Interviewer: The target is a NUDIX hydrolase from Actinomycetes, possibly a single domain of it: MNKNYVQPAVWYATLPTAYLTAQALFTDERDRVLLVKPNYREHWGFPGGIVEDGEAPHRGVAREVEEELGLTAEIGDLLVLGWHPPEGERPRSTISFLFDAGVIADPGRIRLQYEELDAFEFVPWERAPERLAPGVAPRIPAARRARESGGTVYLPDGPPHRA

The starting design is a 92-residue minibinder: SKDFEEVIGFPIKKGNNVAIVDAYIDDDDEPIFIIEVQVGENKVSAEFDSEEDAKEAFDILAKAAKEVSKEDLDPEEVFEILEEVLEDVVSR

Where do they meet?

Designer: Every structure and binding effect here is a computational prediction, with no experimental measurement involved. The binder's first strand pairs with a target strand, through backbone hydrogen bonds from Val7 to target Phe122 and from Gly9 to target Phe120. Further along, binder Pro11 rests against target Leu112 and Tyr114.

Interviewer: What does K70Q do, in the binder's helix?

Designer: It is predicted to be harmless. Lys70 only grazes target Tyr114 and glutamine makes no lasting contact, so the charge seems dispensable. The starting design remains the current lead.

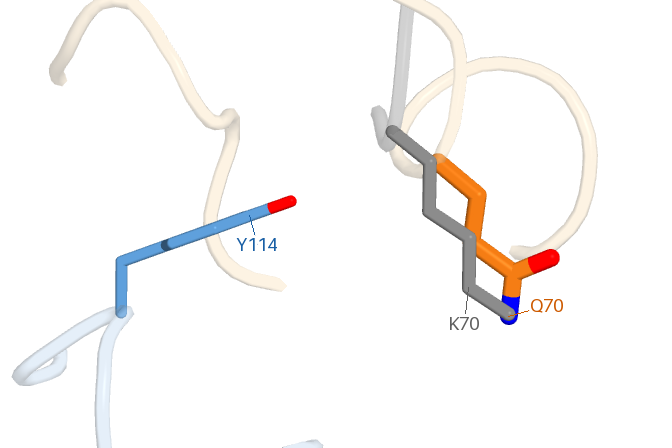
K70Q near target Tyr114, with the old side chain gray, the new one orange and target residues blue. Throughout, dashed lines are the polar contacts of just the one model drawn; only those that persist from model to model count as bonds in the text.

Interviewer: And V7F, in the first strand?

Designer: The modelled interaction gets much weaker. Phenylalanine keeps valine's contacts with target Pro107 and Phe122 and adds Phe120, but binder Glu6 and Asp22 lose their bonds to target Arg131 and Arg32. The ring may be too bulky here.

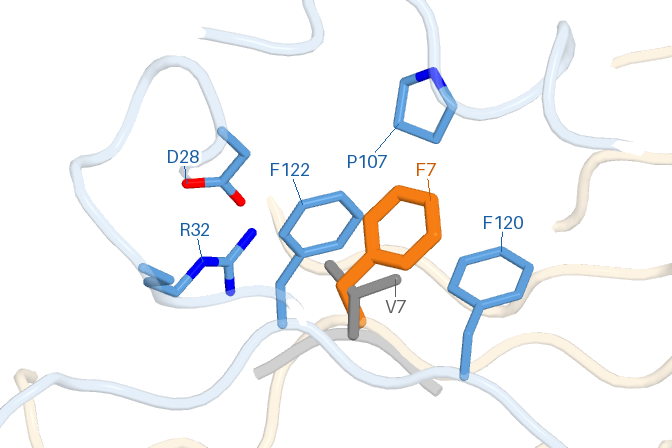
V7F with target Pro107, Phe120 and Phe122.

Interviewer: What about shortening its neighbour with E6D?

Designer: Predicted binding hardly changes. Aspartate stays near the like-charged target Glu121 and loses the salt bridge to target Arg131, while binder Glu5 gains one to target Arg30, perhaps compensating.

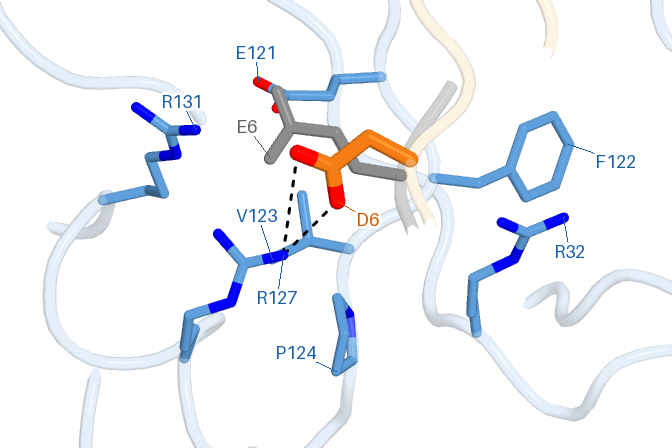
E6D with target Glu121, Arg127 and Arg131.

Interviewer: How does S69H fare in the helix?

Designer: It is predicted to impair binding. Serine brushes target Tyr114, histidine also brushes Asp118, and binder Glu5 gains a salt bridge to target Arg30. These contacts don't explain the decline.

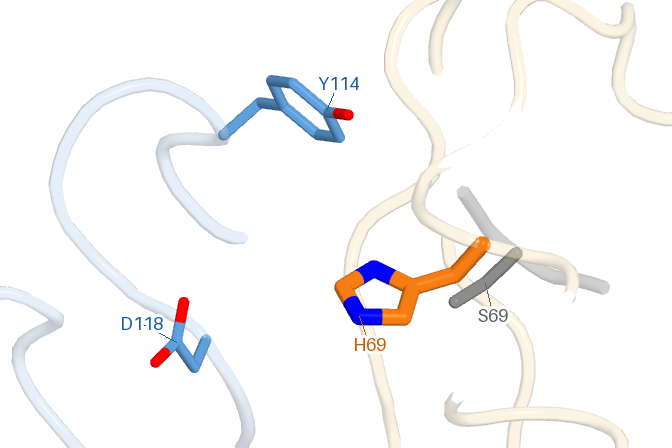
S69H with target Tyr114 and Asp118.

Interviewer: And Q38S, in the third strand?

Designer: That swap is predicted to be tolerated. Glutamine lightly touches target Asp106, Pro107 and Gly108, and serine reaches only Gly108. Binder Glu6 also loses its bridge to target Arg131, apparently at little cost.

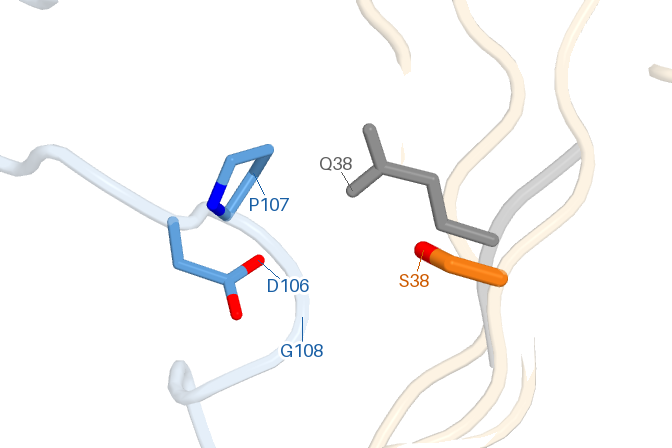
Q38S with target Asp106, Pro107 and Gly108.

Interviewer: What happens with G9Y?

Designer: It is predicted to destabilize the complex. Tyrosine keeps glycine's backbone bond to target Phe120 and lies against Pro107, Phe120 and Phe122. However, the binder shifts, gaining some contacts but losing hydrogen bonds to target Arg111 and Arg32. Accommodating the ring probably disturbs the fit.

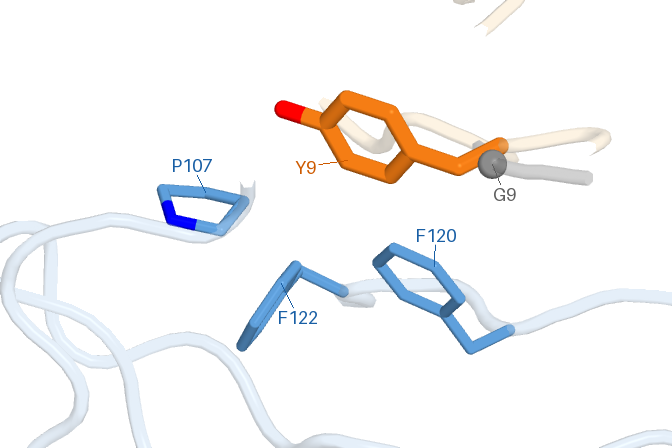
G9Y with target Pro107, Phe120 and Phe122.

Interviewer: What does a charge do, as in V7E?

Designer: It is predicted to be very damaging. Valine sits against target Pro107 and Phe122, whereas with glutamate the binder has no reliable placement. Burying a carboxylate against that nonpolar surface is plausibly costly.

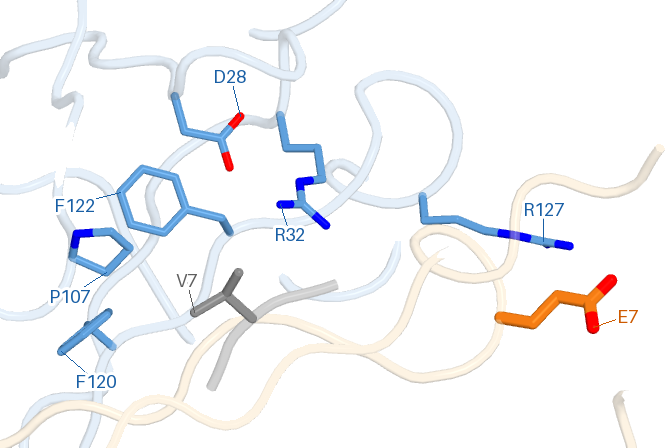
V7E laid onto the earlier design's pose, with target Pro107, Phe120 and Phe122.

Interviewer: And D22Y, in the second strand?

Designer: The modelled interaction weakens sharply. Asp22 has a backbone hydrogen bond to target Arg32, while tyrosine holds no consistent contact. Binder Asp3 picks up target Arg30, and Glu6 lets go of target Arg131. A small acid likely suits this arginine-rich area better than a ring.

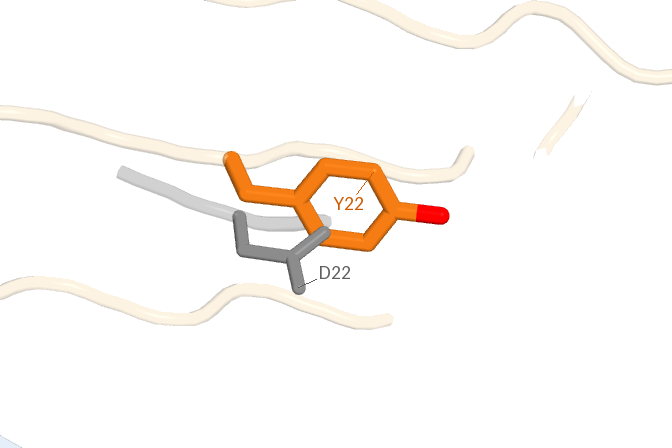
D22Y, with no target residue close enough to draw.

Interviewer: What about A23K, next door?

Designer: It is predicted to improve binding, and becomes the current lead. Lysine, like alanine, only skims target Arg30. Elsewhere, binder Ala19 now meets target Pro107, and binder Gly40 forms a backbone hydrogen bond with target Gly108, so the benefit may be indirect.

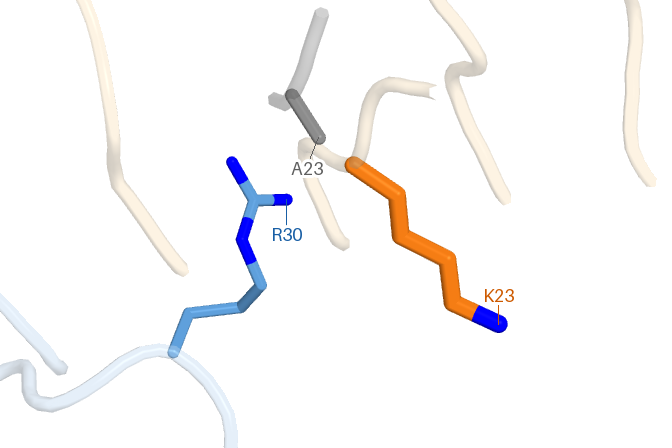
A23K with target Arg30.

Interviewer: With that lysine in place, what does K2E do?

Designer: It is predicted to be harmful. Neither residue holds a contact from this loop, yet binder Glu6 and Asp22 lose salt bridges to target Arg131 and Arg32. How the swap causes that is unclear.

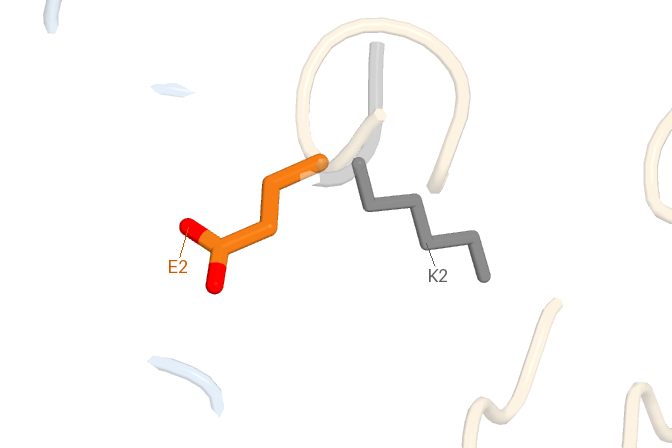
K2E, with no target residue close enough to draw.

Interviewer: And the opposite charge reversal, E5R?

Designer: It is predicted to impair binding severely. Glu5 lies loosely beside target Arg30 and Arg32. Arginine makes a backbone hydrogen bond to Arg32 but brings positive charge close to Arg30, and binder Glu6, Ala19 and Asp22 all lose contacts. Repulsion is a likely cause.

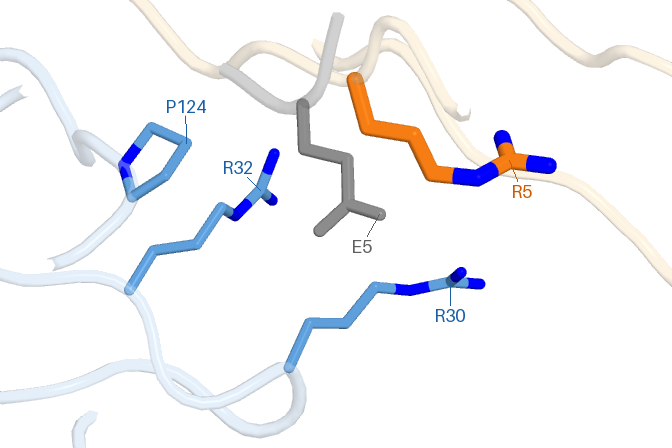
E5R with target Arg30, Arg32 and Pro124.

Interviewer: How about P11K, further along the first strand?

Designer: The complex is predicted to be strongly destabilized. Proline nestles against target Leu112, Tyr114 and Asp118, but with lysine no dependable binding arrangement emerges. A long, charged chain probably cannot replace the compact ring's fit and backbone restraint.

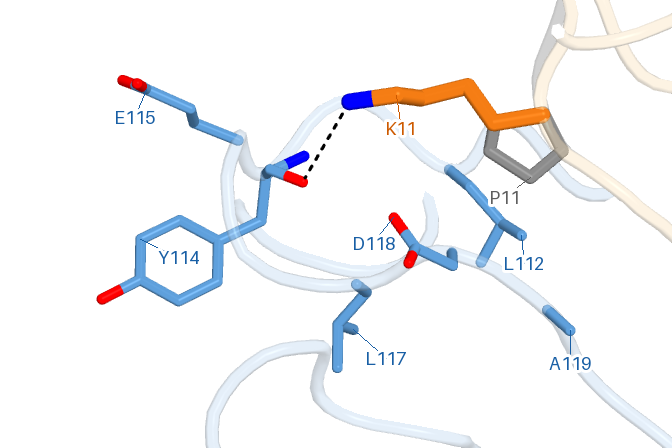
P11K with target Leu112, Tyr114 and Asp118.

Interviewer: What does V18N do in the second strand?

Designer: The modelled interaction gets much stronger, making this the current lead. Valine has no sustained contact, whereas asparagine hydrogen-bonds to the backbone of target Ile110 and lies against Phe120. Its amide seems to supply an anchor that valine's hydrocarbon cannot. Binder Asp3 and Glu5 also engage target Arg127, and Glu5 bridges to target Arg30, although contacts with target Pro107 and a hydrogen bond to Arg32 are lost.

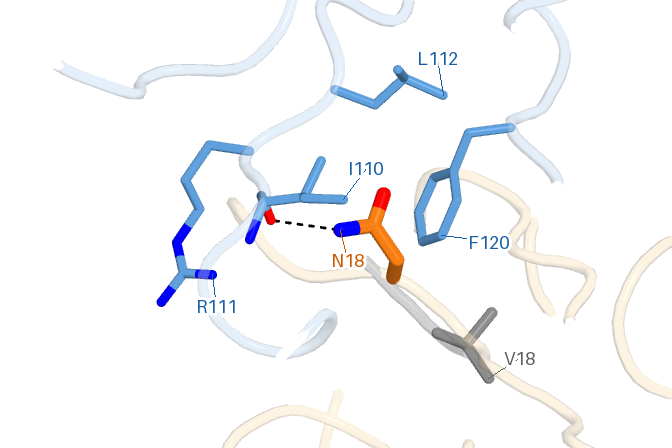
V18N with target Ile110, Arg111, Leu112 and Phe120.

Interviewer: On that background, what about E6R?

Designer: It is predicted to be tolerated, with no clear gain. Glutamate pairs with target Arg127 but sits near Glu121; arginine pairs with Glu121 but sits near Arg131. Both touch target Val123, and the swap costs binder Asp3 and Glu5 their hydrogen bonds to Arg127. Among mixed charges, attraction and repulsion may roughly cancel.

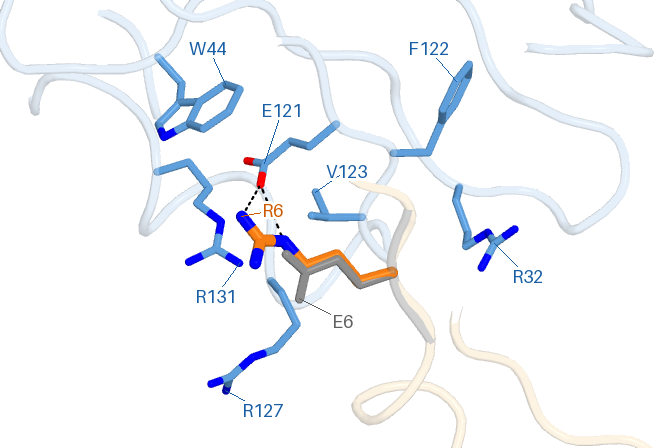
E6R with target Glu121, Val123, Arg127 and Arg131.

Interviewer: And G9F?

Designer: The swap is predicted to be highly damaging. Like tyrosine, phenylalanine keeps the backbone bond and adds packing on target Pro107, Phe120 and Phe122. Binder Ile8 and Lys66 find new partners, but Pro11 loses target Tyr114, Ile8 loses target Trp44 and Glu5 loses target Arg127. Both rings appear to crowd a spot that glycine fits.

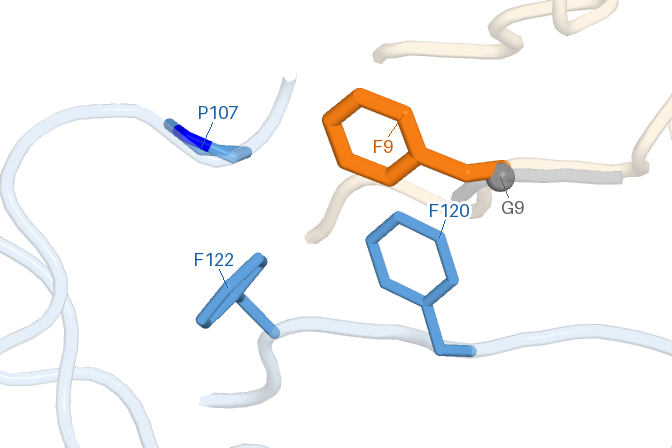
G9F with target Pro107, Phe120 and Phe122.

Interviewer: What comes of Y24L, in the second strand?

Designer: It is predicted to impair binding. Both side chains rest on target Arg30, but binder Lys23 loses its backbone bond to target Arg32, and Glu5 and Ile8 lose contacts too. A flat aromatic face may support arginine better than leucine can.

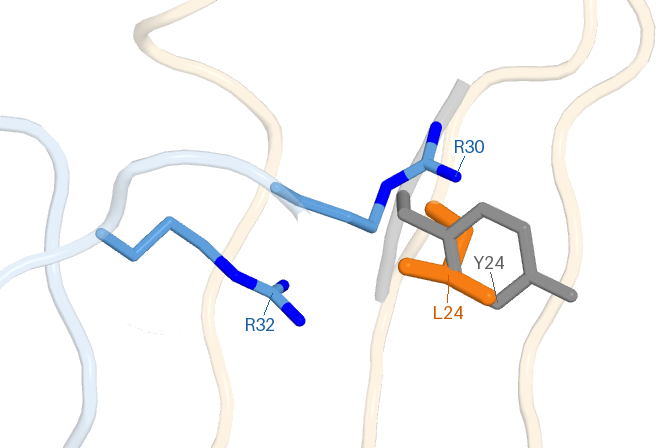
Y24L with target Arg30 and Arg32.

Interviewer: And V7S?

Designer: It is predicted to be harmless, so the current lead stays. Serine retains valine's backbone bond and packing with target Phe122, though binder Glu5 loses target Arg127 and Ile8 loses target Trp44. Set beside phenylalanine and glutamate, both tried on the starting design, this suggests that being small and uncharged matters more than being hydrophobic.

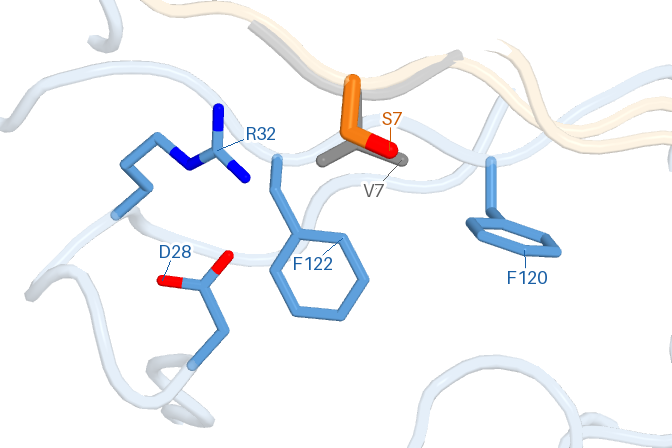
V7S with target Phe120 and Phe122.

Interviewer: Which design comes out best overall?

Designer: The one carrying A23K and V18N, with a confidently modelled interface and far better predicted binding than the start: SKDFEEVIGFPIKKGNNNAIVDKYIDDDDEPIFIIEVQVGENKVSAEFDSEEDAKEAFDILAKAAKEVSKEDLDPEEVFEILEEVLEDVVSR

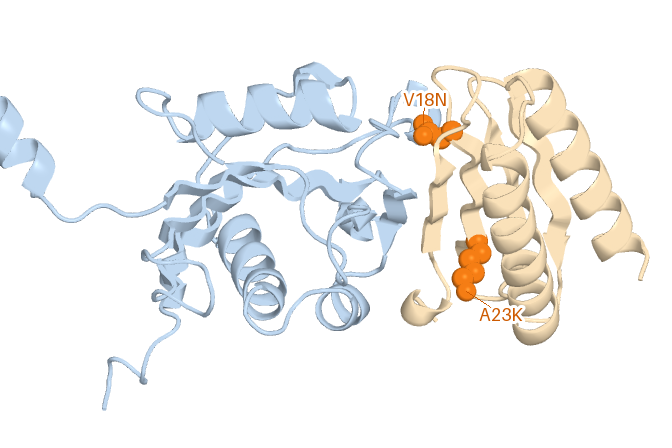
The whole final complex, with the target pale blue, the binder pale orange and the side chains that differ from the start as orange spheres.

Interviewer: So what does this target want from a binder?

Designer: The predictions favor a strand paired with target Phe120 and Phe122, with a small, uncharged residue at binder position 7, glycine at 9, and proline at 11 against target Leu112 and Tyr114. They also favor asparagine at 18, reaching the backbone of target Ile110.

Around target Arg30 and Arg32, they favor acids at binder positions 5 and 22, tyrosine at 24, and lysine over alanine at 23. Positions 6, 38 and 70 accept the swaps tried. The predictions disfavor aromatic rings at 7, 9 and 22, glutamate at 7, arginine at 5 and lysine at 11, even where such a swap adds contacts. For less evident reasons, they also disfavor glutamate at 2 and histidine at 69.